Editing a nanobody against a bacterial T9SS sorting domain protein

The target was a bacterial T9SS type A sorting domain-containing protein, possibly one domain of it: MTYQFVPYACDSTWMITSTREIDKEKVKIYPNPTNEMVHIDGINTDVEYQLYSLSSQIIKQGTTTNKAIDLENAGFFILKVKVDGKWIIKSVVKIE

The starting nanobody, numbered sequentially along its chain, was: QVQLQESGGGLVQPGGSLRLSCAASGRVSSHVPLSWFRQAPGKEREFVAVADSSDGIDFYADSVQGRFTVSRDDAKNTVYLQMNSLKPEDTAVYYCAIIDLDEEDEFNRYWGQGTQVTVSS

Predicted complex (target, then binder):
């Protein structure tokens, strides 16, 4: 149920439009890249999260504290956050 | 359900350049990372680069930083790896990978078949 095909009226080609486009919900991660923690903008309260490696292994999960997450190690990570009952995906980079 | 096909590998001399392509077919979210890995003989598969179209953040392994450039064309579901200043140490089978979010919001990882890159005089 995450995606539906929606035609664009001014184009002869069907375009896939996601009703769950993550960036359009205005949830943002900052700073990104970071050298310490990442903070989540666009939420009012702490949220559930799951932090994944690029190999799709869960590194860390739980509920944010002060709308922030400590990444612990440098690298590229995939962060799922649950906002208004929906999971949103963000890429996060920690340097150093 | 997602299929990945790499192309563009070959034999090149040190200092040369190659451009790899990875075409994705099937259902692919525009918000999931498209990445490159490589595997040299007798070694484990290692990360090379990732393109993230949602935030525009590209990330590279230290060994390729400044020499490789990743890019993504979401309209074509294709990721590219431009490899410049190639070294014998870059010899490997190069794989593209995608992490997709399925209908139940679970991550799935998909790999291509790989394309051989050989840097040798």
């Amino acid at each position: 149920m995450t995606y539906q095909f929606v035609p664009y009226a001014c184009d002869s080609t069907w375009m896939i439009t996601s009703t769950r486009e993550i960036d359009k919900e205005k949830v943002k991660i900052y700073p990104n890249p970071t050298n310490e923690m990442v903070h989540i903008d666009g939420i009012n309260t702490d949220v559930e999260y799951q932090l994944y490696s690029l190999s799709s292994q869960i590194i860390k999960q739980g509920t944010t504290t002060n709308k922030a997450i400590d990444l612990e190690n440098a690298g590229f990570f995939i962060l799922k956050v649950k906002v208004d009952g929906k999971w949103i995906i963000k890429s996060v980079v920690k340097i150093e | 359900q997602v299929q990945l096909q790499e192309s563009g590998g070959g034999l090149v001399q040190p200092g040369g350049s190659l451009r790899l392509s990875c075409a994705a077919s099937g259902r692919v979210s525009s918000h999931v990372p498209l990445s490159w890995f490589r595997q040299a003989p007798g070694k484990e598969r290692e990360f090379v680069a990732v393109a993230d179209s949602s935030d525009g953040i590209d990330f590279y392994a230290d060994s390729v930083q400044g020499r490789f450039t990743v890019s993504r064309d979401d309209a074509k579901n294709t990721v590219y790896l431009q490899m410049n200043s190639l070294k014998p140490e870059d010899t490997a089978v190069y794989y593209c990978a995608i992490i997709d979010l399925d209908e139940e919001d679970e991550f799935n990882r998909y790999w291509g078949q790989g394309t051989q890159v050989t840097v040798s005089s």

All structures and effects on binding described here were computed, not measured.

The first candidate combined Pro33Leu, Ile57Arg and Arg109Gln, and was expected to be a much stronger binder than the starting design. In CDR1, Pro33 had touched the target's Phe76, whereas the longer leucine also reached Ile78 and Ser91. In CDR2, Ile57 had rested against the target's polar Asn32, and arginine formed hydrogen bonds to both that residue and Ser91. In CDR3, Gln109 kept the arginine's hydrogen bond to the backbone of target Leu54 and its contact with Ser55, and added a hydrogen bond to Ser56.

The pose also shifted. The binder's Val50 met the target's Leu54, and its Asp105 exchanged a salt bridge with Arg20 for hydrogen bonds to the Trp87 backbone. Each edit plausibly matched its surroundings better, but their shares of the gain could not be separated. This candidate became the template, the design on which further edits were made.

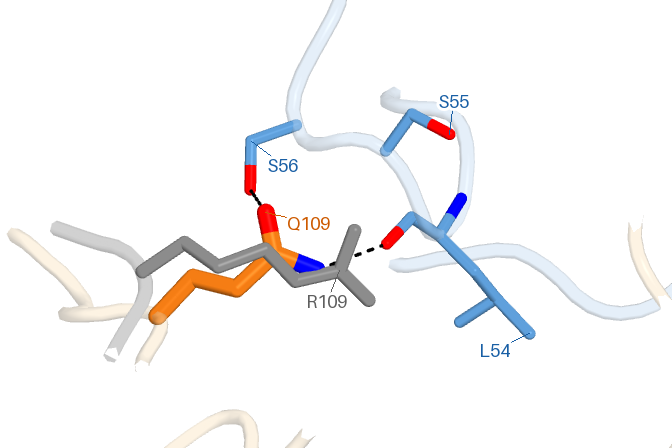
Arg109Gln beside target Leu54, Ser55 and Ser56, with the old side chain in gray, the new one in orange and the target's residues in blue. The close-ups each come from a single predicted structure, whose polar contacts are dashed; the discussion ignores those that don't recur across predictions.

Glu106Tyr, in CDR3, was predicted to leave binding about the same. The glutamate had formed a salt bridge with the target's Lys80, while the tyrosine only grazed Lys80 and Ile89. That charge pair therefore appeared dispensable, perhaps because an exposed salt bridge competes with water. The template kept Glu106.

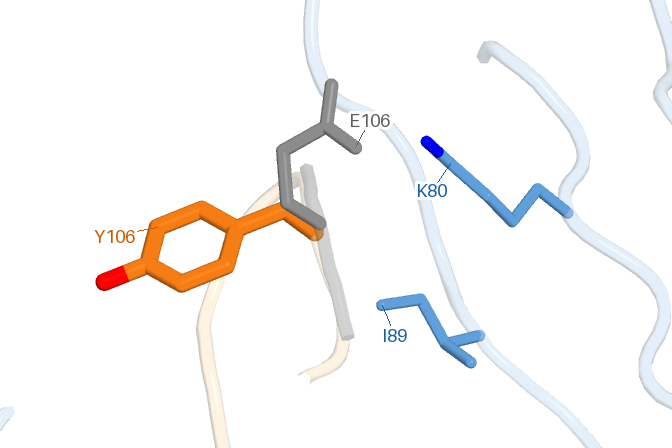
Glu106Tyr with the target's Lys80 and Ile89.

A candidate carrying Asp52Gly, Leu101Ile and Glu104Arg was expected to be a far weaker binder and was set aside. No reliable pose emerged, so only the old contacts offered clues. Asp52, in CDR2, had made a hydrogen bond to the target's Ser91 that a glycine has no side chain to replace. The two CDR3 residues had made only marginal contacts, but Glu104 lay near the target's Arg20 and Lys86, which might have repelled an arginine.

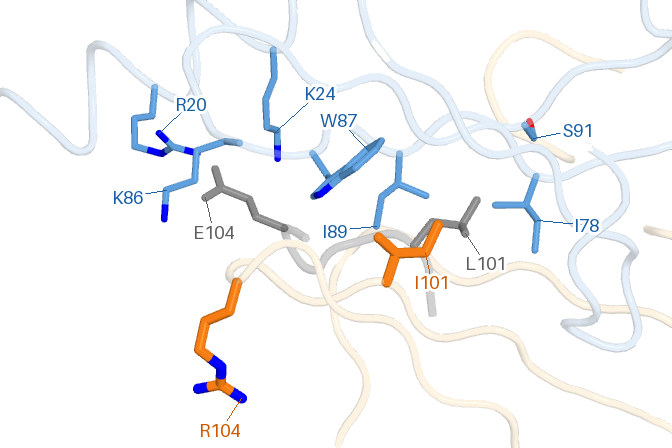
Leu101Ile and Glu104Arg laid onto the template's pose, among target Arg20, Lys24, Ile78, Lys86, Trp87, Ile89 and Ser91.

Leu33Gly on its own was predicted to weaken binding greatly. The leucine had lain against the target's Phe76, Ile78 and Ser91, and without it the complex could not be placed with confidence. Glycine probably left a gap over this largely hydrophobic surface and may also have loosened CDR1. Leu33 stayed.

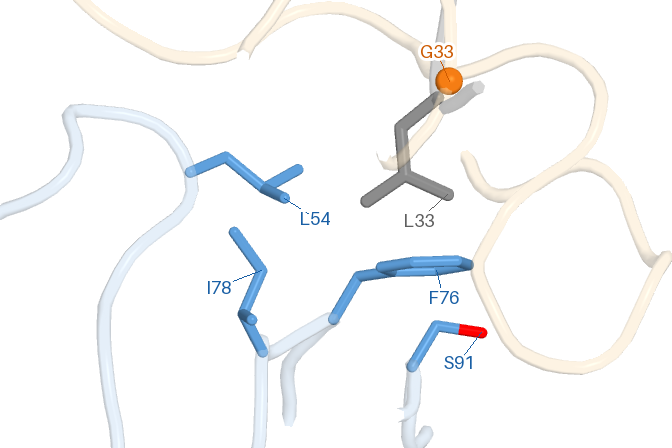
Leu33Gly laid onto the template's pose, with target Leu54, Phe76, Ile78 and Ser91.

Pairing Leu101Phe with Asp105Glu made no appreciable difference to predicted binding. The phenylalanine settled against the target's Ile78 and Ile89, which leucine had only brushed. Glu105 retained a backbone hydrogen bond to target Lys80 and a hydrogen bond to the Trp87 backbone, and it touched Lys86, but the main-chain pairing with Trp87 was lost. Gains and losses may have cancelled, and neither edit was adopted.

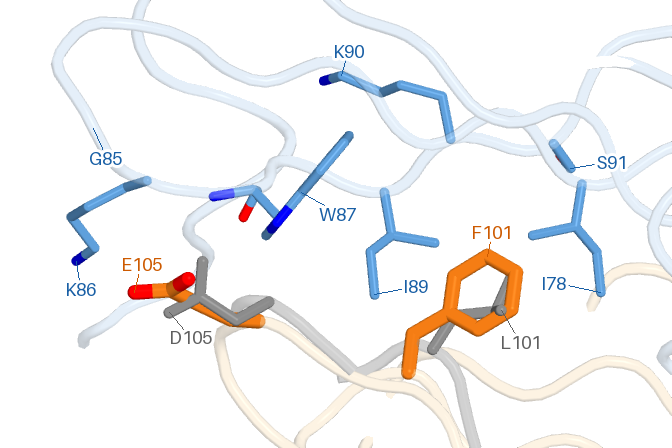
Asp105Glu and Leu101Phe, with the old binder laid onto the new pose, near target Ile78, Lys86, Trp87 and Ile89.

With Glu104Gln, the nanobody was expected to bind about as well as the template. Both side chains only skimmed the target's Arg20, Trp87 and Ile89, and elsewhere the binder's Leu33 slipped away from Ser91. The glutamate had formed no steady salt bridge, which probably explained why removing its charge cost so little. The template was unchanged.

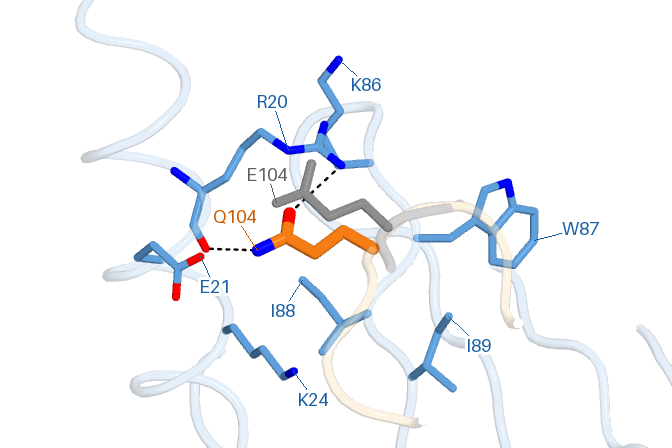
Glu104Gln among target residues including Arg20, Lys86, Trp87 and Ile89.

The next candidate carried Leu33Pro, Asp52Glu and Asp105Leu, which together were predicted to weaken binding severely. It gave no trustworthy pose and was dropped. Restoring proline removed the leucine that had spanned the target's Phe76 and Ile78, while leucine at 105 offered no side-chain hydrogen bond to the Trp87 backbone. Glutamate at 52 preserved the charge of the residue that had bonded to target Ser91, but lengthened it. The loss could not be assigned to any one edit.

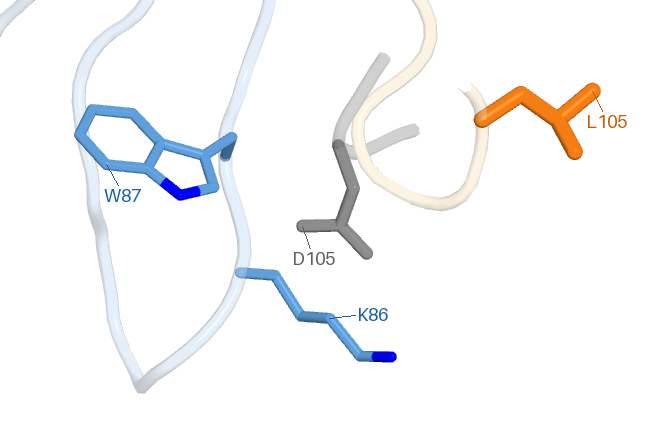
Asp105Leu laid onto the template's pose, beside target Lys86 and Trp87.

Leu33Asn with Val50Ile was also expected to give a much weaker binder, and the template was retained. The model found no dependable placement for this candidate. Leu33 and the CDR2 residue Val50 had both rested on the target's Phe76, with Val50 also covering Leu54. Asparagine is close to leucine in size, but its amide would be costly to bury there, and the larger isoleucine might have crowded the same patch.

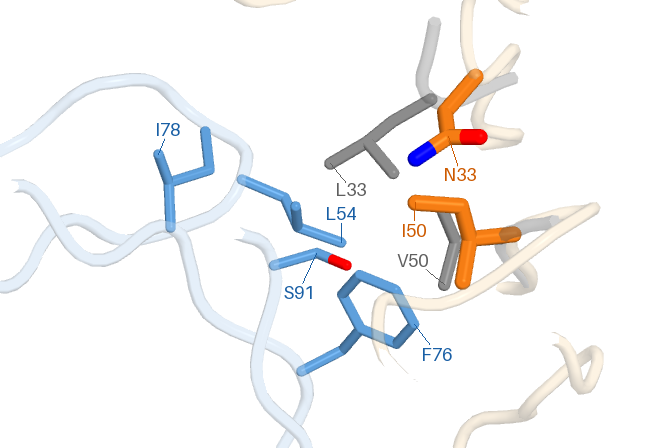
Leu33Asn and Val50Ile laid onto the template's pose, with target Leu54, Phe76, Ile78 and Ser91.

Asp52Phe and Arg57Asn, both in CDR2, were together predicted to weaken binding. Phe52 gained contact with the target's Phe76 but gave up the hydrogen bond to Ser91. The shorter Asn57 lost the arginine's hydrogen bonds to target Asn32 and Ser91 and merely brushed target Pro33. Aromatic packing apparently did not make up for these polar contacts, and the pair was discarded.

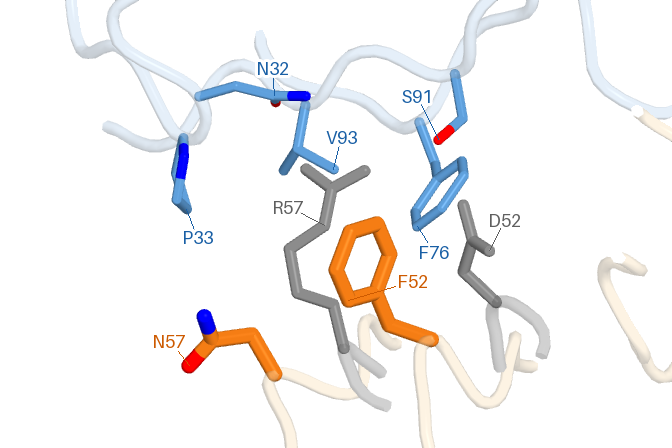
Arg57Asn and Asp52Phe with target Asn32, Pro33, Phe76, Ser91 and Val93.

A far weaker binder was expected from Arg57Gly, Glu104Asp and Phe107Gly, and they were not carried forward. There was no credible pose to inspect. In the template, Arg57 had bonded to the target's Asn32 and Ser91, and Phe107 in CDR3 had nestled among Tyr52, Ser56, Ile78, Lys80 and Ile89. Removing these large side chains seemed a likelier cause than shortening the loosely engaged Glu104, although the edits were not tested apart.

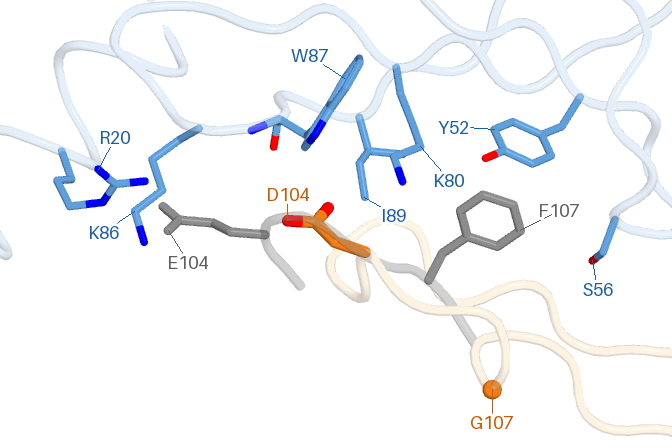
Phe107Gly and Glu104Asp laid onto the template's pose, with target Arg20, Tyr52, Ser56, Lys80, Lys86, Trp87 and Ile89.

The CDR3 edits Glu103Thr, Glu104Gln and Gln109His left predicted binding essentially unchanged. Thr103 grazed the target's Ile89 as the glutamate had, and Gln104 leaned on Lys86. His109 preserved the hydrogen bonds to the target's Leu54 backbone and Ser56, while its packing moved from Ser55 to Ser56. Histidine thus seemed able to fill glutamine's role, but with no overall gain the template stayed as it was.

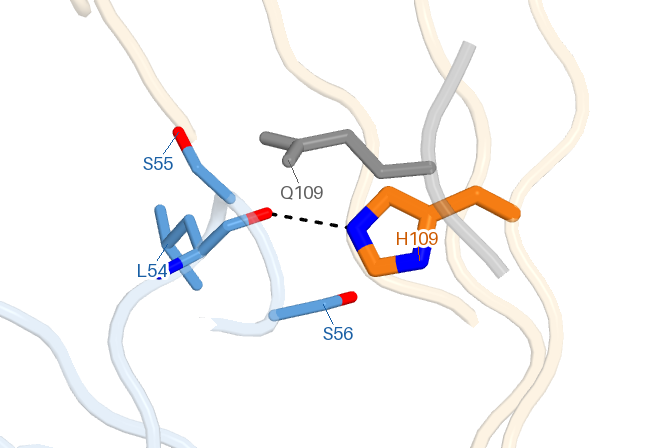
Gln109His beside target Leu54, Ser55 and Ser56.

Combining Asp52Glu and Glu104Asp was predicted to strengthen binding. The longer Glu52 kept the hydrogen bond to the target's Ser91 and also lay against Phe76. The shorter Asp104 formed a salt bridge with target Arg20, which the glutamate had scarcely reached. The binder's Leu33 lost contact with Ser91, and Asp105 no longer packed against Trp87. Neither edit changed the charge, so the benefit probably came from better placement of one or both acidic side chains. Each had appeared earlier in a much poorer candidate, a reminder that a combination says little about its individual parts. This candidate became the template.

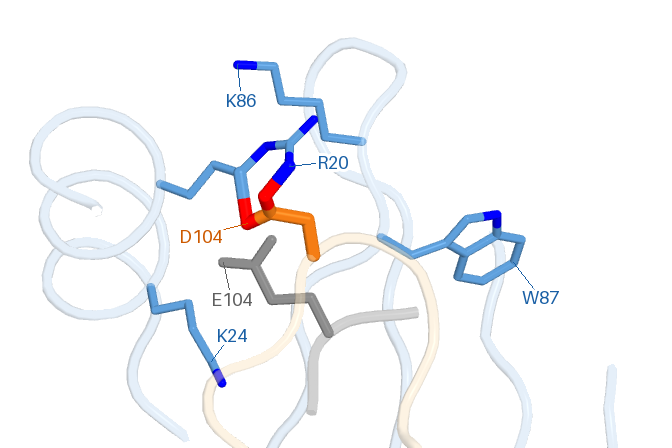
Glu104Asp with target Arg20, Lys24, Lys86 and Trp87.

Ser30Arg together with Glu52Val was expected to make the nanobody a much weaker binder. Position 30, in CDR1, had no lasting target contact with either side chain. Val52 still touched the target's Phe76 but could not hydrogen-bond to Ser91. Nearby, the binder's Leu33 lost Ile78 while regaining Ser91, and its Val50 lost Leu54. The polar tip at position 52 may have helped to seat the neighboring hydrophobic residues, though an indirect effect of Arg30 remained possible. Both edits were rejected.

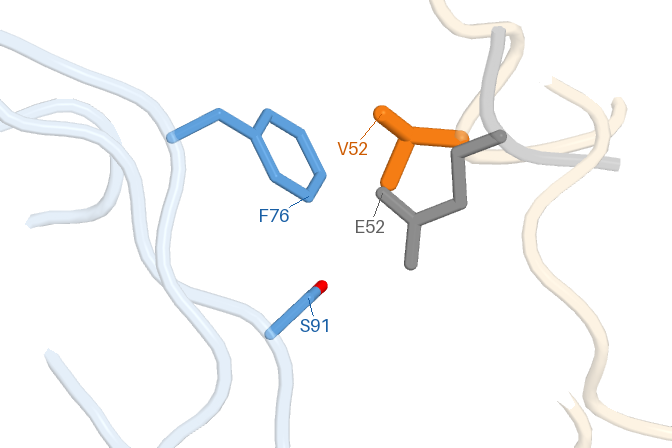
Glu52Val with target Phe76 and Ser91.

Val28Leu, Ser35Tyr and Arg57Lys were predicted to weaken binding sharply, and none was kept. Position 28 in CDR1 stayed clear of the target, while the bulky Tyr35 just reached its Leu54, Phe77 and Ser91. Lys57 only brushed target Asn32, losing the arginine's hydrogen bonds and its contact with Val93. The pose shifted, and despite some new contacts, the binder's Leu33 came off Phe76 and its Val50 off Leu54. Positive charge alone may have been insufficient at 57, since lysine lacks arginine's broad hydrogen-bonding group, but the tyrosine could also have displaced the binder.

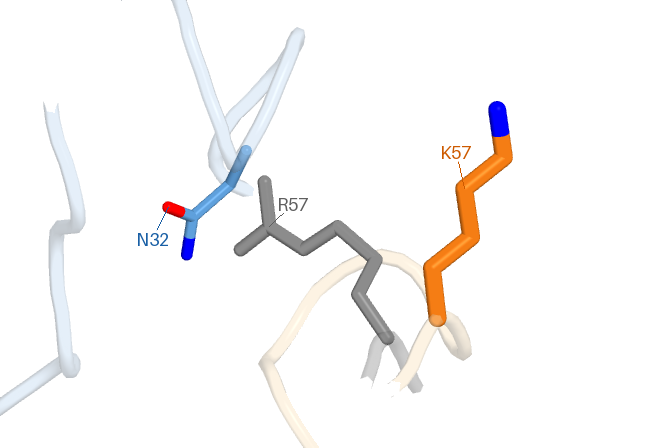
Arg57Lys beside the target's Asn32, with the old binder laid onto the new pose.

The single CDR1 edit Val32Asn was expected to yield a stronger binder. Neither the valine nor the asparagine made steady contact with the target, so the contacts did not explain the gain. An effect on the shape of the loop carrying the binder's Leu33 was one possibility. The edit was taken into the template.

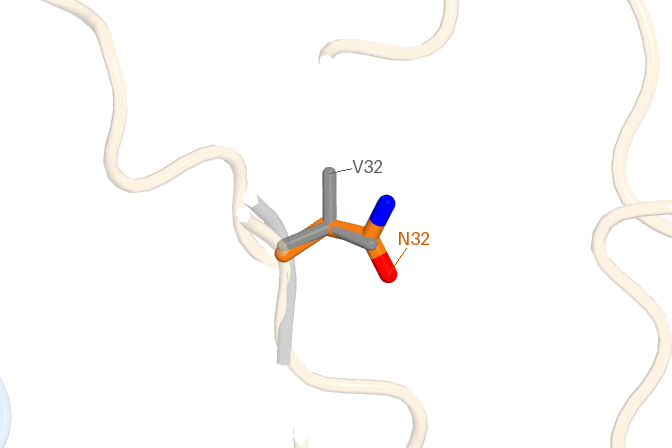
Val32Asn in the binder, with no target residue close enough to be drawn.

Phe59Asn and Glu103Asp together were predicted to weaken binding considerably. Phe59, in CDR2, had covered the target's Gly75, Phe76 and Val93. Asn59 instead lay against target Asn32, and the nanobody adopted a different pose. Asp103 lost only the glutamate's faint contacts with target Lys24 and Ile89, making removal of the hydrophobic ring the more plausible cause. The template was retained.

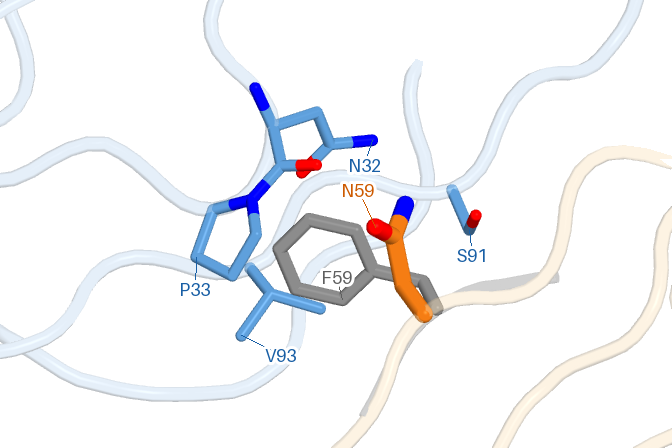
Phe59Asn, with the old binder laid onto the new pose, near target Asn32, Pro33, Ser91 and Val93.

The candidate with Phe107Val alone was expected to be a weaker binder. Valine still touched the target's Tyr52, Ile78 and Lys80, but no longer reached Ser56 or Ile89. Elsewhere in CDR3, Asp104 lost a salt bridge it had been making with target Lys86, and Asp105 lost its main-chain pairing with Trp87. The large ring probably both filled this site and steadied the loop, so Phe107 was kept.

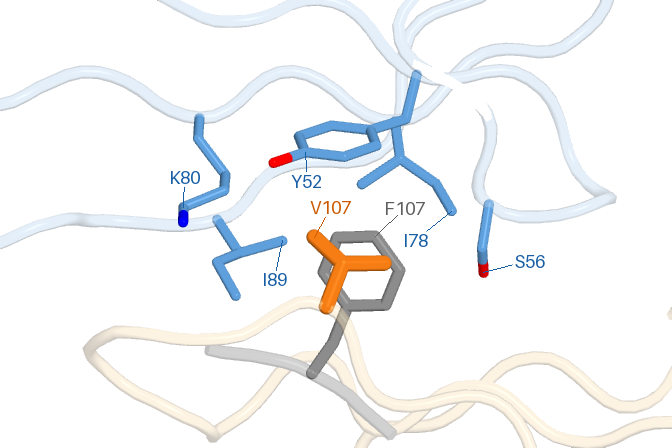
Phe107Val among target Tyr52, Ser56, Ile78, Lys80 and Ile89.

Phe59His with Asp105Leu was predicted to weaken binding substantially. Histidine left the target's Gly75, Phe76 and Val93 and formed hydrogen bonds with target Asn32. Leu105 kept the backbone hydrogen bond to Lys80 and rested on Trp87, but lost the hydrogen bonds to the Trp87 backbone. As the pose shifted, the binder's Glu52 parted from Phe76 and its Arg57 from Ser91. Like asparagine, histidine appeared too polar to hold the surface that Phe59 had covered, although Leu105 may have shared the blame. Neither edit was retained.

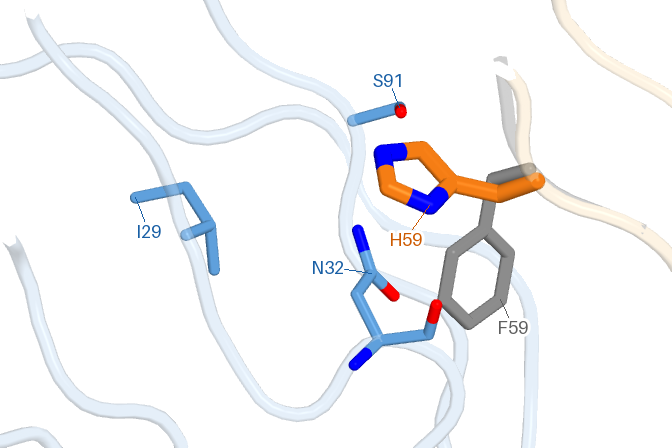
Phe59His, with the old binder laid onto the new pose, near target Ile29, Asn32 and Ser91.

Restoring the starting residue through Gln109Arg was expected to give a weaker binder. Arginine kept the glutamine's contacts with the target's Leu54, Ser55 and Ser56, and even added a hydrogen bond to the Ser55 backbone. However, the binder's Phe107 lost contact with Ser56, and its Asp104 lost the salt bridge to Lys86. The longer, charged side chain may have disturbed the seating of CDR3 by more than the added bond was worth. Gln109 remained.

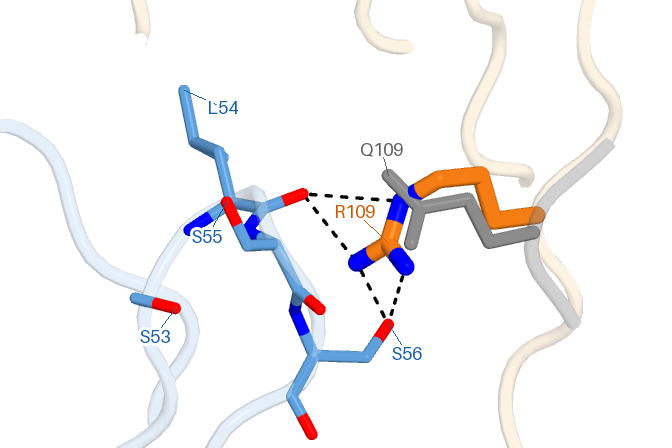
Gln109Arg beside target Ser53, Leu54, Ser55 and Ser56.

The best design overall was the template carrying Val32Asn, Pro33Leu, Asp52Glu, Ile57Arg, Glu104Asp and Arg109Gln. It had a confidently modelled interface and was expected to be a much stronger binder than the starting nanobody.

Its sequence was: QVQLQESGGGLVQPGGSLRLSCAASGRVSSHNLLSWFRQAPGKEREFVAVAESSDGRDFYADSVQGRFTVSRDDAKNTVYLQMNSLKPEDTAVYYCAIIDLDEDDEFNQYWGQGTQVTVSS

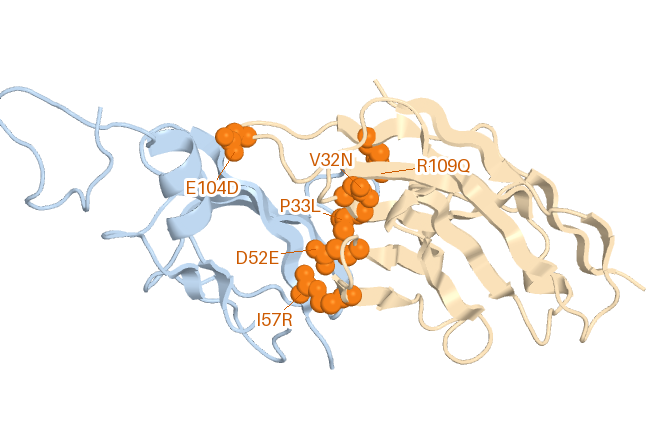
The whole final complex, with the target in pale blue, the binder in pale orange and side chains that differ from the start as orange spheres.

Against this target, the predictions favored hydrophobic cover for the surface formed by Leu54, Phe76, Ile78 and Val93. The binder supplied it through Leu33, Val50, Phe59, Ile99 and Leu101, with framework residues Phe37 and Phe47 also resting on Leu54. They likewise favored a large aromatic side chain at binder position 107, between the target's Tyr52, Ile78, Lys80 and Ile89. The evidence was most direct at positions 33 and 107, where single edits to smaller residues weakened predicted binding.

Around this core, the predictions favored well-placed polar groups: Glu52 for the target's Ser91, Arg57 for its Asn32 and Ser91, and glutamine, or possibly histidine, at 109 for its Leu54 to Ser56 loop. In the best design, Asp104 paired with the target's basic Arg20, Lys24 and Lys86, while Asp105 held Lys80 and Trp87 through hydrogen bonds involving the backbone. Asparagine was preferred to valine at binder position 32 despite making no steady contact, and positions 101, 103 and 106 appeared more tolerant. The changes to avoid were shrinking Leu33 or Phe107 and returning arginine to 109. Less certainly, because they were tested only in combinations, the predictions also argued against polar residues at 33 or 59, nonpolar residues at 52 or 105, and replacing Arg57.